Our target is a flowering-plant protein annotated as containing a clustered mitochondria protein N-terminal domain, and what we have may be just one domain of it. The site is a patch of strands and neighbouring loops, facing a 115-residue nanobody. Every structure and ranking here comes from computation, so anything said about binding is a prediction, not a measurement.

The target sequence is: MAPKSGKGKTNKAKAEKKKKEEKAVAPSLVDIIVVTPFDSQVVLKGISTDKILDVRKLLAVKVETCHFTNYSLSHEVKGQRLNDRVEVVTLKPCLLRMVEGR

The starting nanobody is: QVQLVESGGGLVQAGGSLRLSCAASGFSIYTSVMYWYRQAPGKEREWVAAIIAKLGYIEYADSVKGRFTISRDNAKNTVYLQMNSLKPEDTAVYYCYVRKGREYWGQGTQVTVSA

Modelled complex:
Amino acid sequence: MAPKSGKGKTNKAKAEKKKKEEKAVAPSLVDIIVVTPFDSQVVLKGISTDKILDVRKLLAVKVETCHFTNYSLSHEVKGQRLNDRVEVVTLKPCLLRMVEGR
Amino acid sequence: QVQLVESGGGLVQAGGSLRLSCAASGFSIYTSVMYWYRQAPGKEREWVAAIIAKLGYIEYADSVKGRFTISRDNAKNTVYLQMNSLKPEDTAVYYCYVRKGREYWGQGTQVTVSA
């Protein structure tokens, strides 16, 4: 069976099966550290499939951060602004900064 | 006055070890995000490690993970970077950094790793 030849680049059927198998991995817990505009830190309990949009939702319901309504999120060590579609698992470290203003 | 003073740099052979210290004053390291950065000749400053002692949070750049260990002594208000299995590409000026309203950098300590 050619589809089972190790890591080979195979037909579309094997590529689709490999894609499904990779997606079957259960999400894991992720600690997301956010530095507020006052240089304090909050810890968000997220999952590995969370995106920056989900981080905004978590910040909106925490007492420490729910009053911030006009901010962007940046990757602390790289300084880059993060659009809402970025997956948090790709951020190393998962350490974010709230920057007032969009 | 926030101040950061690094020490412990020097010349070491590849495969060797050094321990850097960052003595902080004017604020508590316990509640702060404390960082190590480094800058090699002709290169941009790059992040190495971070610690938030209050949260038990520690992270490393991929290039040093498994070889470097960040730690602290809260009573001395001092952060450490234990550097093991040093490589020539670790040669750089190492800086301690904190943000408390604005950015504060130490003066840096030179680490030179000979082949």

Numbering runs sequentially along each chain, with no antibody scheme. The target's strands offer hydrophobic I33, V35, V43 and L95 beside polar D39, Q41 and R97, while its loops add E76, V77, K92 and P93. We compare each variant with the parent sequence, meaning the best design so far.

We begin in the binder's CDR1 with T to P at position 31, where the backbone hydrogen-bonds to target Q41. The variant ranks lower. Proline only grazes Q41, and the bond is gone. It has no amide hydrogen and restricts the backbone, either of which could explain that.

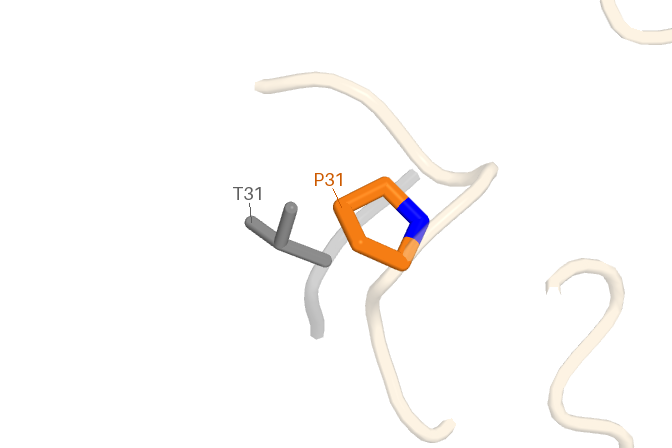
T to P at position 31, with no target residue near enough to draw; close-ups show old side chains in gray, new ones in orange and target residues in blue. Only one of the repeated predictions is pictured each time, with dashes for its possible hydrogen bonds; the discussion ignores those that don't recur across predictions.

In CDR3, we try G to K at position 101, whose backbone bonds to target D39. The ranking is essentially unchanged. Lysine hardly reaches D39 and the backbone bond disappears, so a nearby opposite charge brings no net gain.

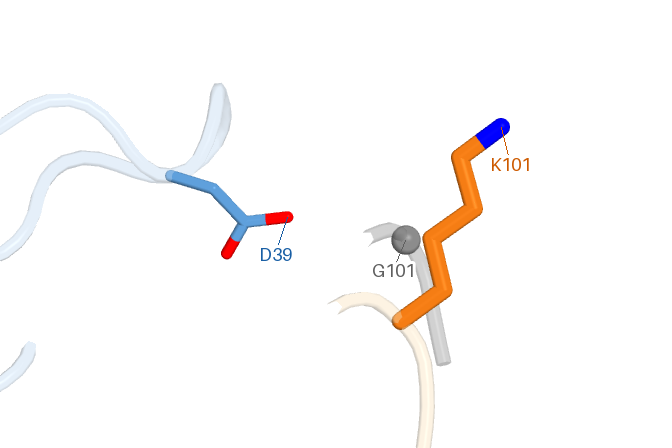
G to K at position 101, with target D39.

CDR2 takes two changes, L to E at position 55 and Y to R at position 57. The old residues rest on target V43 and I33, respectively. This variant ranks far lower, with no reliable placement on the target. Charges probably suit this hydrophobic patch poorly, though we cannot separate the two.

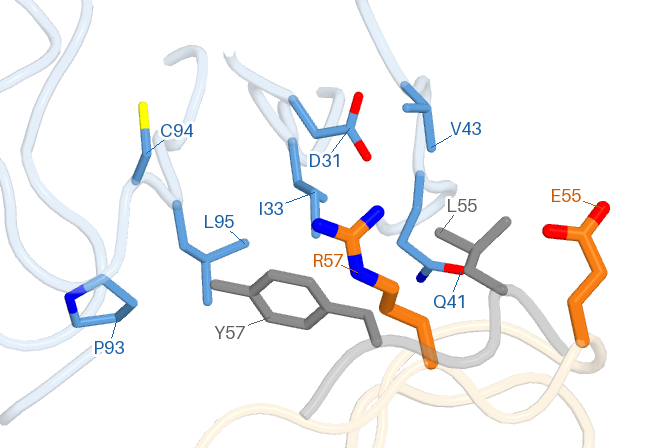
L to E at position 55 and Y to R at position 57, near target I33, V43, P93 and L95.

Now take Y to I at position 57, replacing the ring that lies against target I33. The two designs rank about level. Isoleucine keeps that contact, suggesting that hydrophobic surface matters more here than the tyrosine hydroxyl.

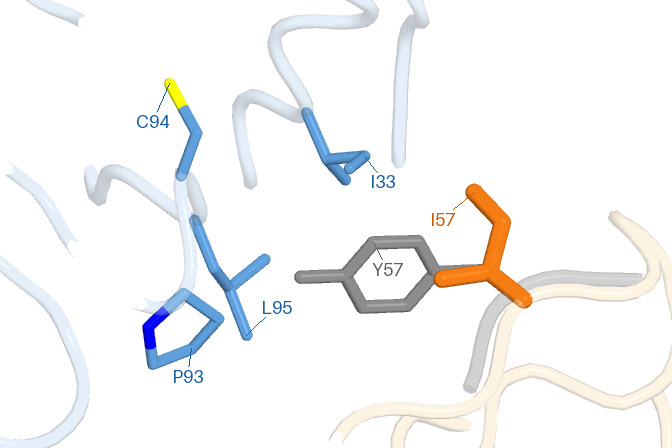
Y to I at position 57, with target I33, P93, C94 and L95.

The next variant combines V to I at position 33, Y to I at position 35, Y to A at position 57 and R to Y at position 99. In the parent sequence, V33 touches target Q41, Y35 bonds to E76 and also contacts V77 and L95, Y57 meets I33, and R99 sits near R97. It ranks far lower, and its binding position is uncertain. Removing two interface rings may leave gaps, but no single change can be blamed.

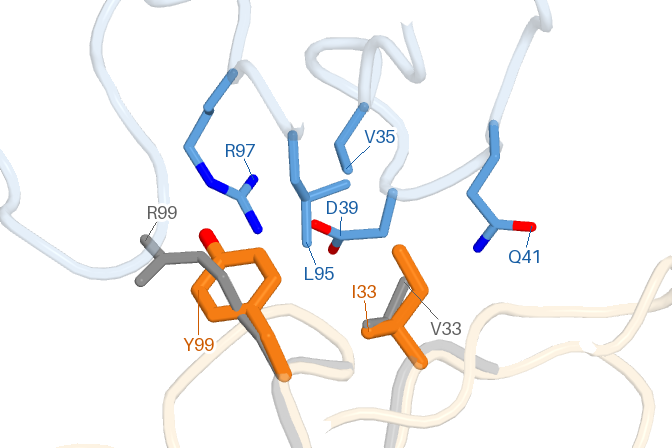
R to Y at position 99 and V to I at position 33, overlaid on the parent's pose near target D39, Q41, L95 and R97.

What about R to Y at position 99 alone? The arginine holds its positive charge close to target R97. The result ranks lower. Tyrosine lies against R97, so removing the like charge is evidently not enough, and the contacts do not explain the drop.

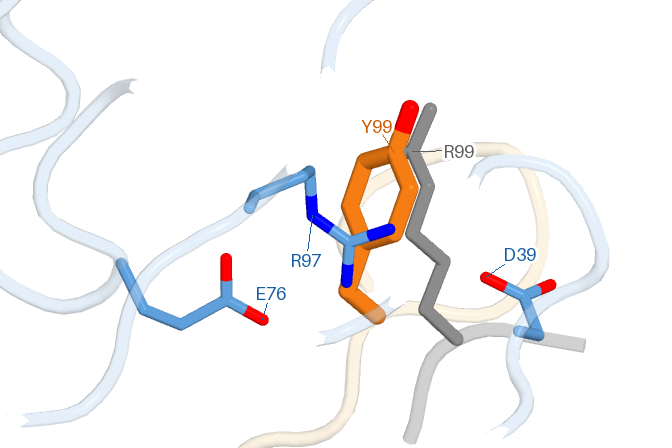
R to Y at position 99, with target D39, E76 and R97.

We then pair V to L at position 33 with G to Y at position 101, where the old residues touch target Q41 and bond to D39. The ranking barely moves. Leucine trades Q41 for L95, and tyrosine keeps the backbone bond. Both positions seem to have room to spare, unless their effects cancel.

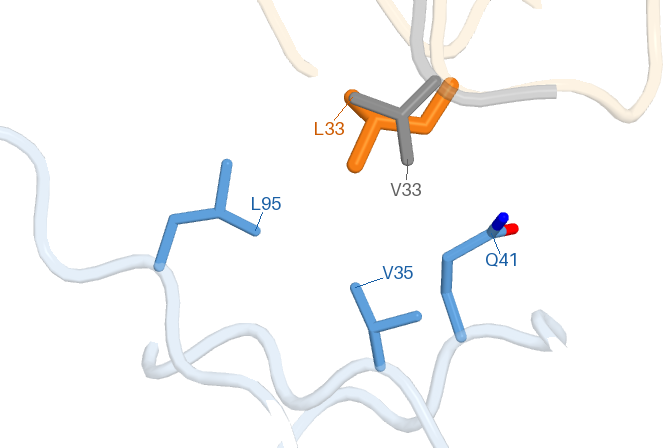
V to L at position 33, with target V35, Q41 and L95.

Consider R to H at position 99 with G to L at position 101, replacing the charge beside target R97 and the glycine bonded to D39. This variant ranks higher and becomes the parent sequence. Histidine nestles against R97, while leucine preserves the backbone bond. A compact, mostly neutral ring plausibly relieves repulsion while fitting the polar surroundings, although leucine may contribute too.

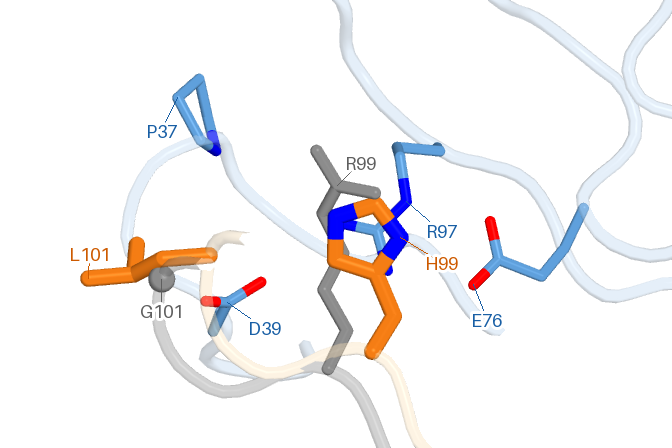
R to H at position 99 and G to L at position 101, with target P37, D39, E76 and R97.

From there, we make H to Y at position 99, exchanging the ring that rests on target R97. It ranks lower. Tyrosine touches both D39 and R97, and binder K65 comes near the like-charged target K92. Histidine's smaller size and ring nitrogens probably suit this spot better.

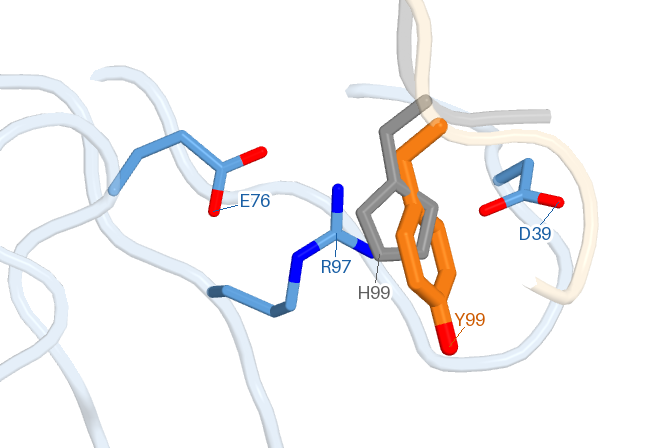
H to Y at position 99, with target D39, E76 and R97.

Back at the tyrosine on target I33, we try Y to L at position 57. Here the variant ranks below the parent sequence. Leucine still meets I33, binder L55 loses its own contact with that residue, and H99 gains a bond to D39. Isoleucine was tolerated in an earlier parent, so shape may matter, but the contacts give no clear answer.

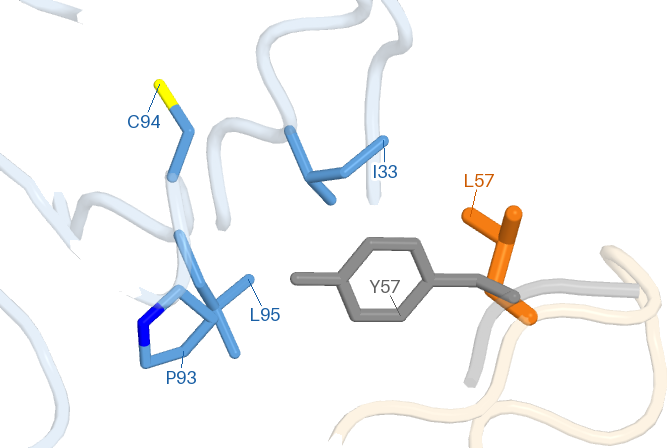
Y to L at position 57, with target I33, P93, C94 and L95.

Another variant brings I to V at position 29, Y to F at position 35, K to N at position 54 and L to G at position 101. I29 and K54 have no lasting target contact, Y35 bonds to target E76 and touches L95, and L101 makes the backbone bond to D39. The combination ranks higher, and we carry all four changes forward.

Phenylalanine gives up the hydrogen bond but lies against E76, V77 and L95. V29 stays clear of the target, N54 brushes Q41, and glycine retains the D39 bond. Elsewhere, H99 now bonds to D39 and L55 leaves I33. We cannot assign the credit, but neither the hydroxyl at 35 nor the leucine at 101 appears essential.

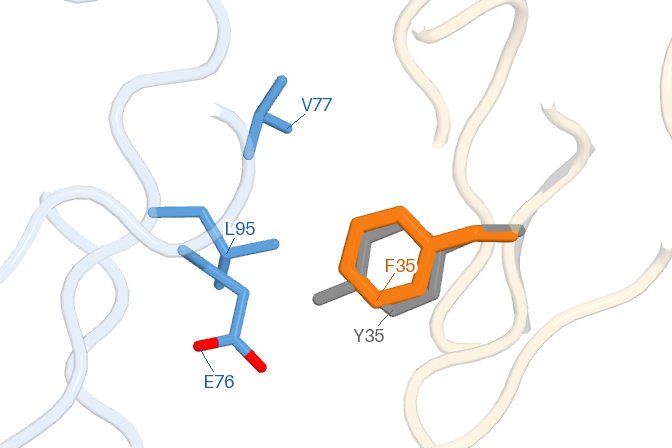
Y to F at position 35, with target E76, V77 and L95.

Next come L to Y at position 55 and E to D at position 59, which touch target V43 and P93, respectively. The pair ranks lower. Both contacts survive, but binder I52 shifts from Q41 to I33, and binder K65 approaches target K92. The altered side-chain sizes may nudge the nanobody into a poorer fit.

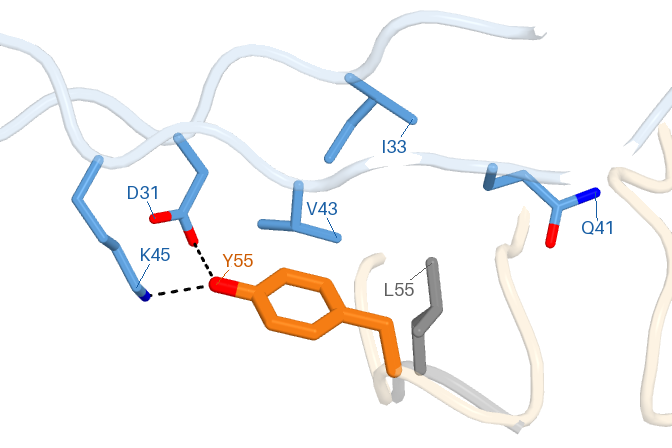
L to Y at position 55, near target I33, Q41, V43 and K45.

Now we combine S to T at position 28, V to I at position 33, I to N at position 52 and H to E at position 99. S28 has no stable contact, V33 and I52 lean on target Q41, and H99 bonds to D39 and R97. The variant ranks far lower, with no dependable model of the complex. Glutamate could attract R97 yet be repelled by D39 and E76, and asparagine removes hydrophobic surface, but neither explanation is tested alone.

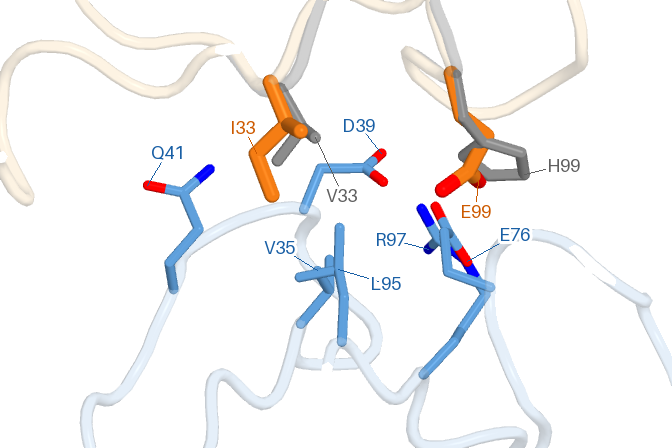
H to E at position 99 and V to I at position 33, overlaid on the parent's pose near target D39, Q41, E76 and R97.

Take Y to W at position 57, again replacing the ring on target I33. This ranks higher and gives us a new parent sequence. Tryptophan keeps I33 and extends to P93 and L95. The change stands alone, and its broader ring most likely covers more of the hydrophobic patch.

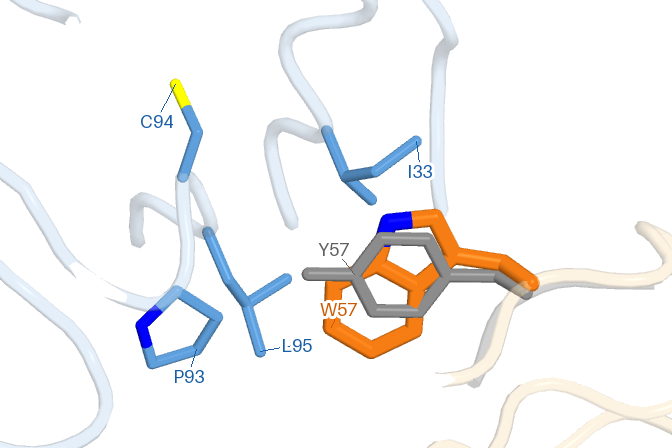
Y to W at position 57, with target I33, P93, C94 and L95.

In CDR3, we pair H to W at position 99 with G to V at position 101. The histidine bonds to target D39 and R97, and the glycine backbone to D39. The variant ranks far below its parent. Tryptophan touches R97 but loses histidine's hydrogen bonds, while valine keeps the backbone bond. That points toward position 99, although branched valine could also strain the loop.

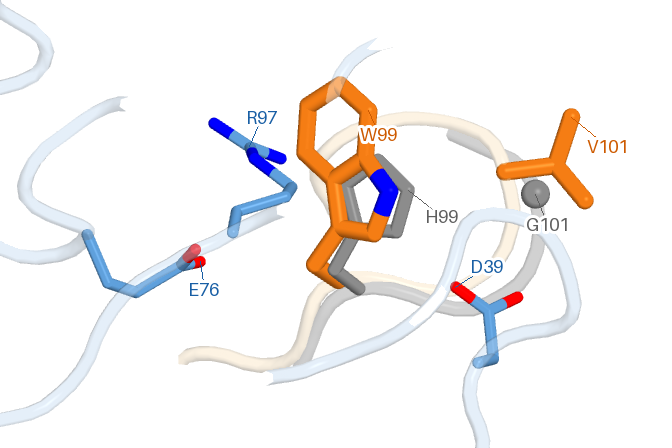
H to W at position 99 and G to V at position 101, with target D39, E76 and R97.

We also try T to V at position 31, I to K at position 52, L to H at position 55 and H to I at position 99. The old residues engage target Q41 (T31 and I52), V43 (L55), and D39 and R97 (H99). This ranks far lower, and no convincing docked arrangement emerges. Putting polar groups at hydrophobic positions, and the reverse, probably undermines several contacts together.

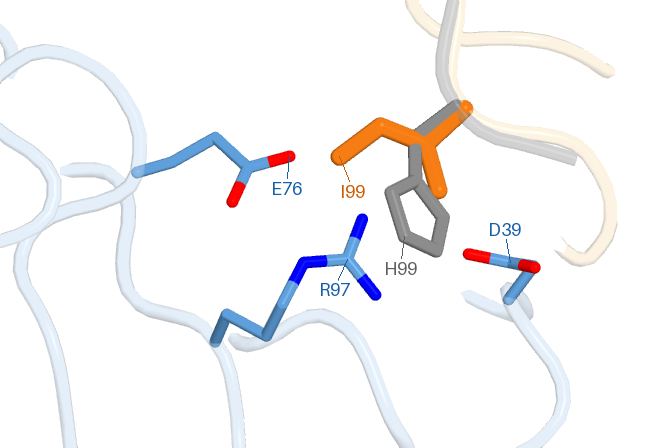
H to I at position 99, overlaid on the parent's pose with target D39, E76 and R97.

The best design overall is the variant that introduced W57, which also carries V29, F35, N54 and H99. It ranks far higher than the start, and its interface is confidently predicted.

Its sequence is: QVQLVESGGGLVQAGGSLRLSCAASGFSVYTSVMFWYRQAPGKEREWVAAIIANLGWIEYADSVKGRFTISRDNAKNTVYLQMNSLKPEDTAVYYCYVHKGREYWGQGTQVTVSA

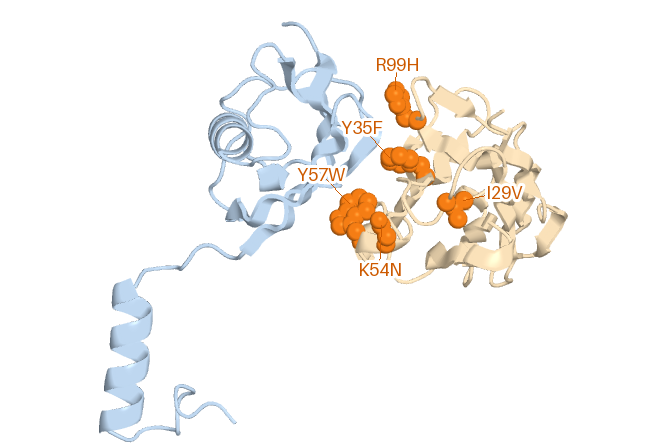
The final complex, with the target in pale blue, the binder in pale orange and side chains that differ from the start as orange spheres.

So what does this target want? The predictions favor broad hydrophobic coverage: tryptophan at binder position 57 across target I33, P93 and L95, leucine at 55 on V43, and an aromatic ring at 35 against E76 and L95. At the polar edge, they favor histidine at 99, bonding to D39 and R97. Binder V33 and I52 rest on Q41, and the backbones at 31 and 101 bond to Q41 and D39, with glycine sufficient at 101. The model also has framework W47 on V77 and P93, E59 on P93, and D62 in a salt bridge with K92, though none was varied alone.

The predictions argue against proline at 31, leucine at 57 and larger rings at 99. More tentatively, since the evidence comes from combined changes, they discourage charged or polar replacements at 52, 55 and 57.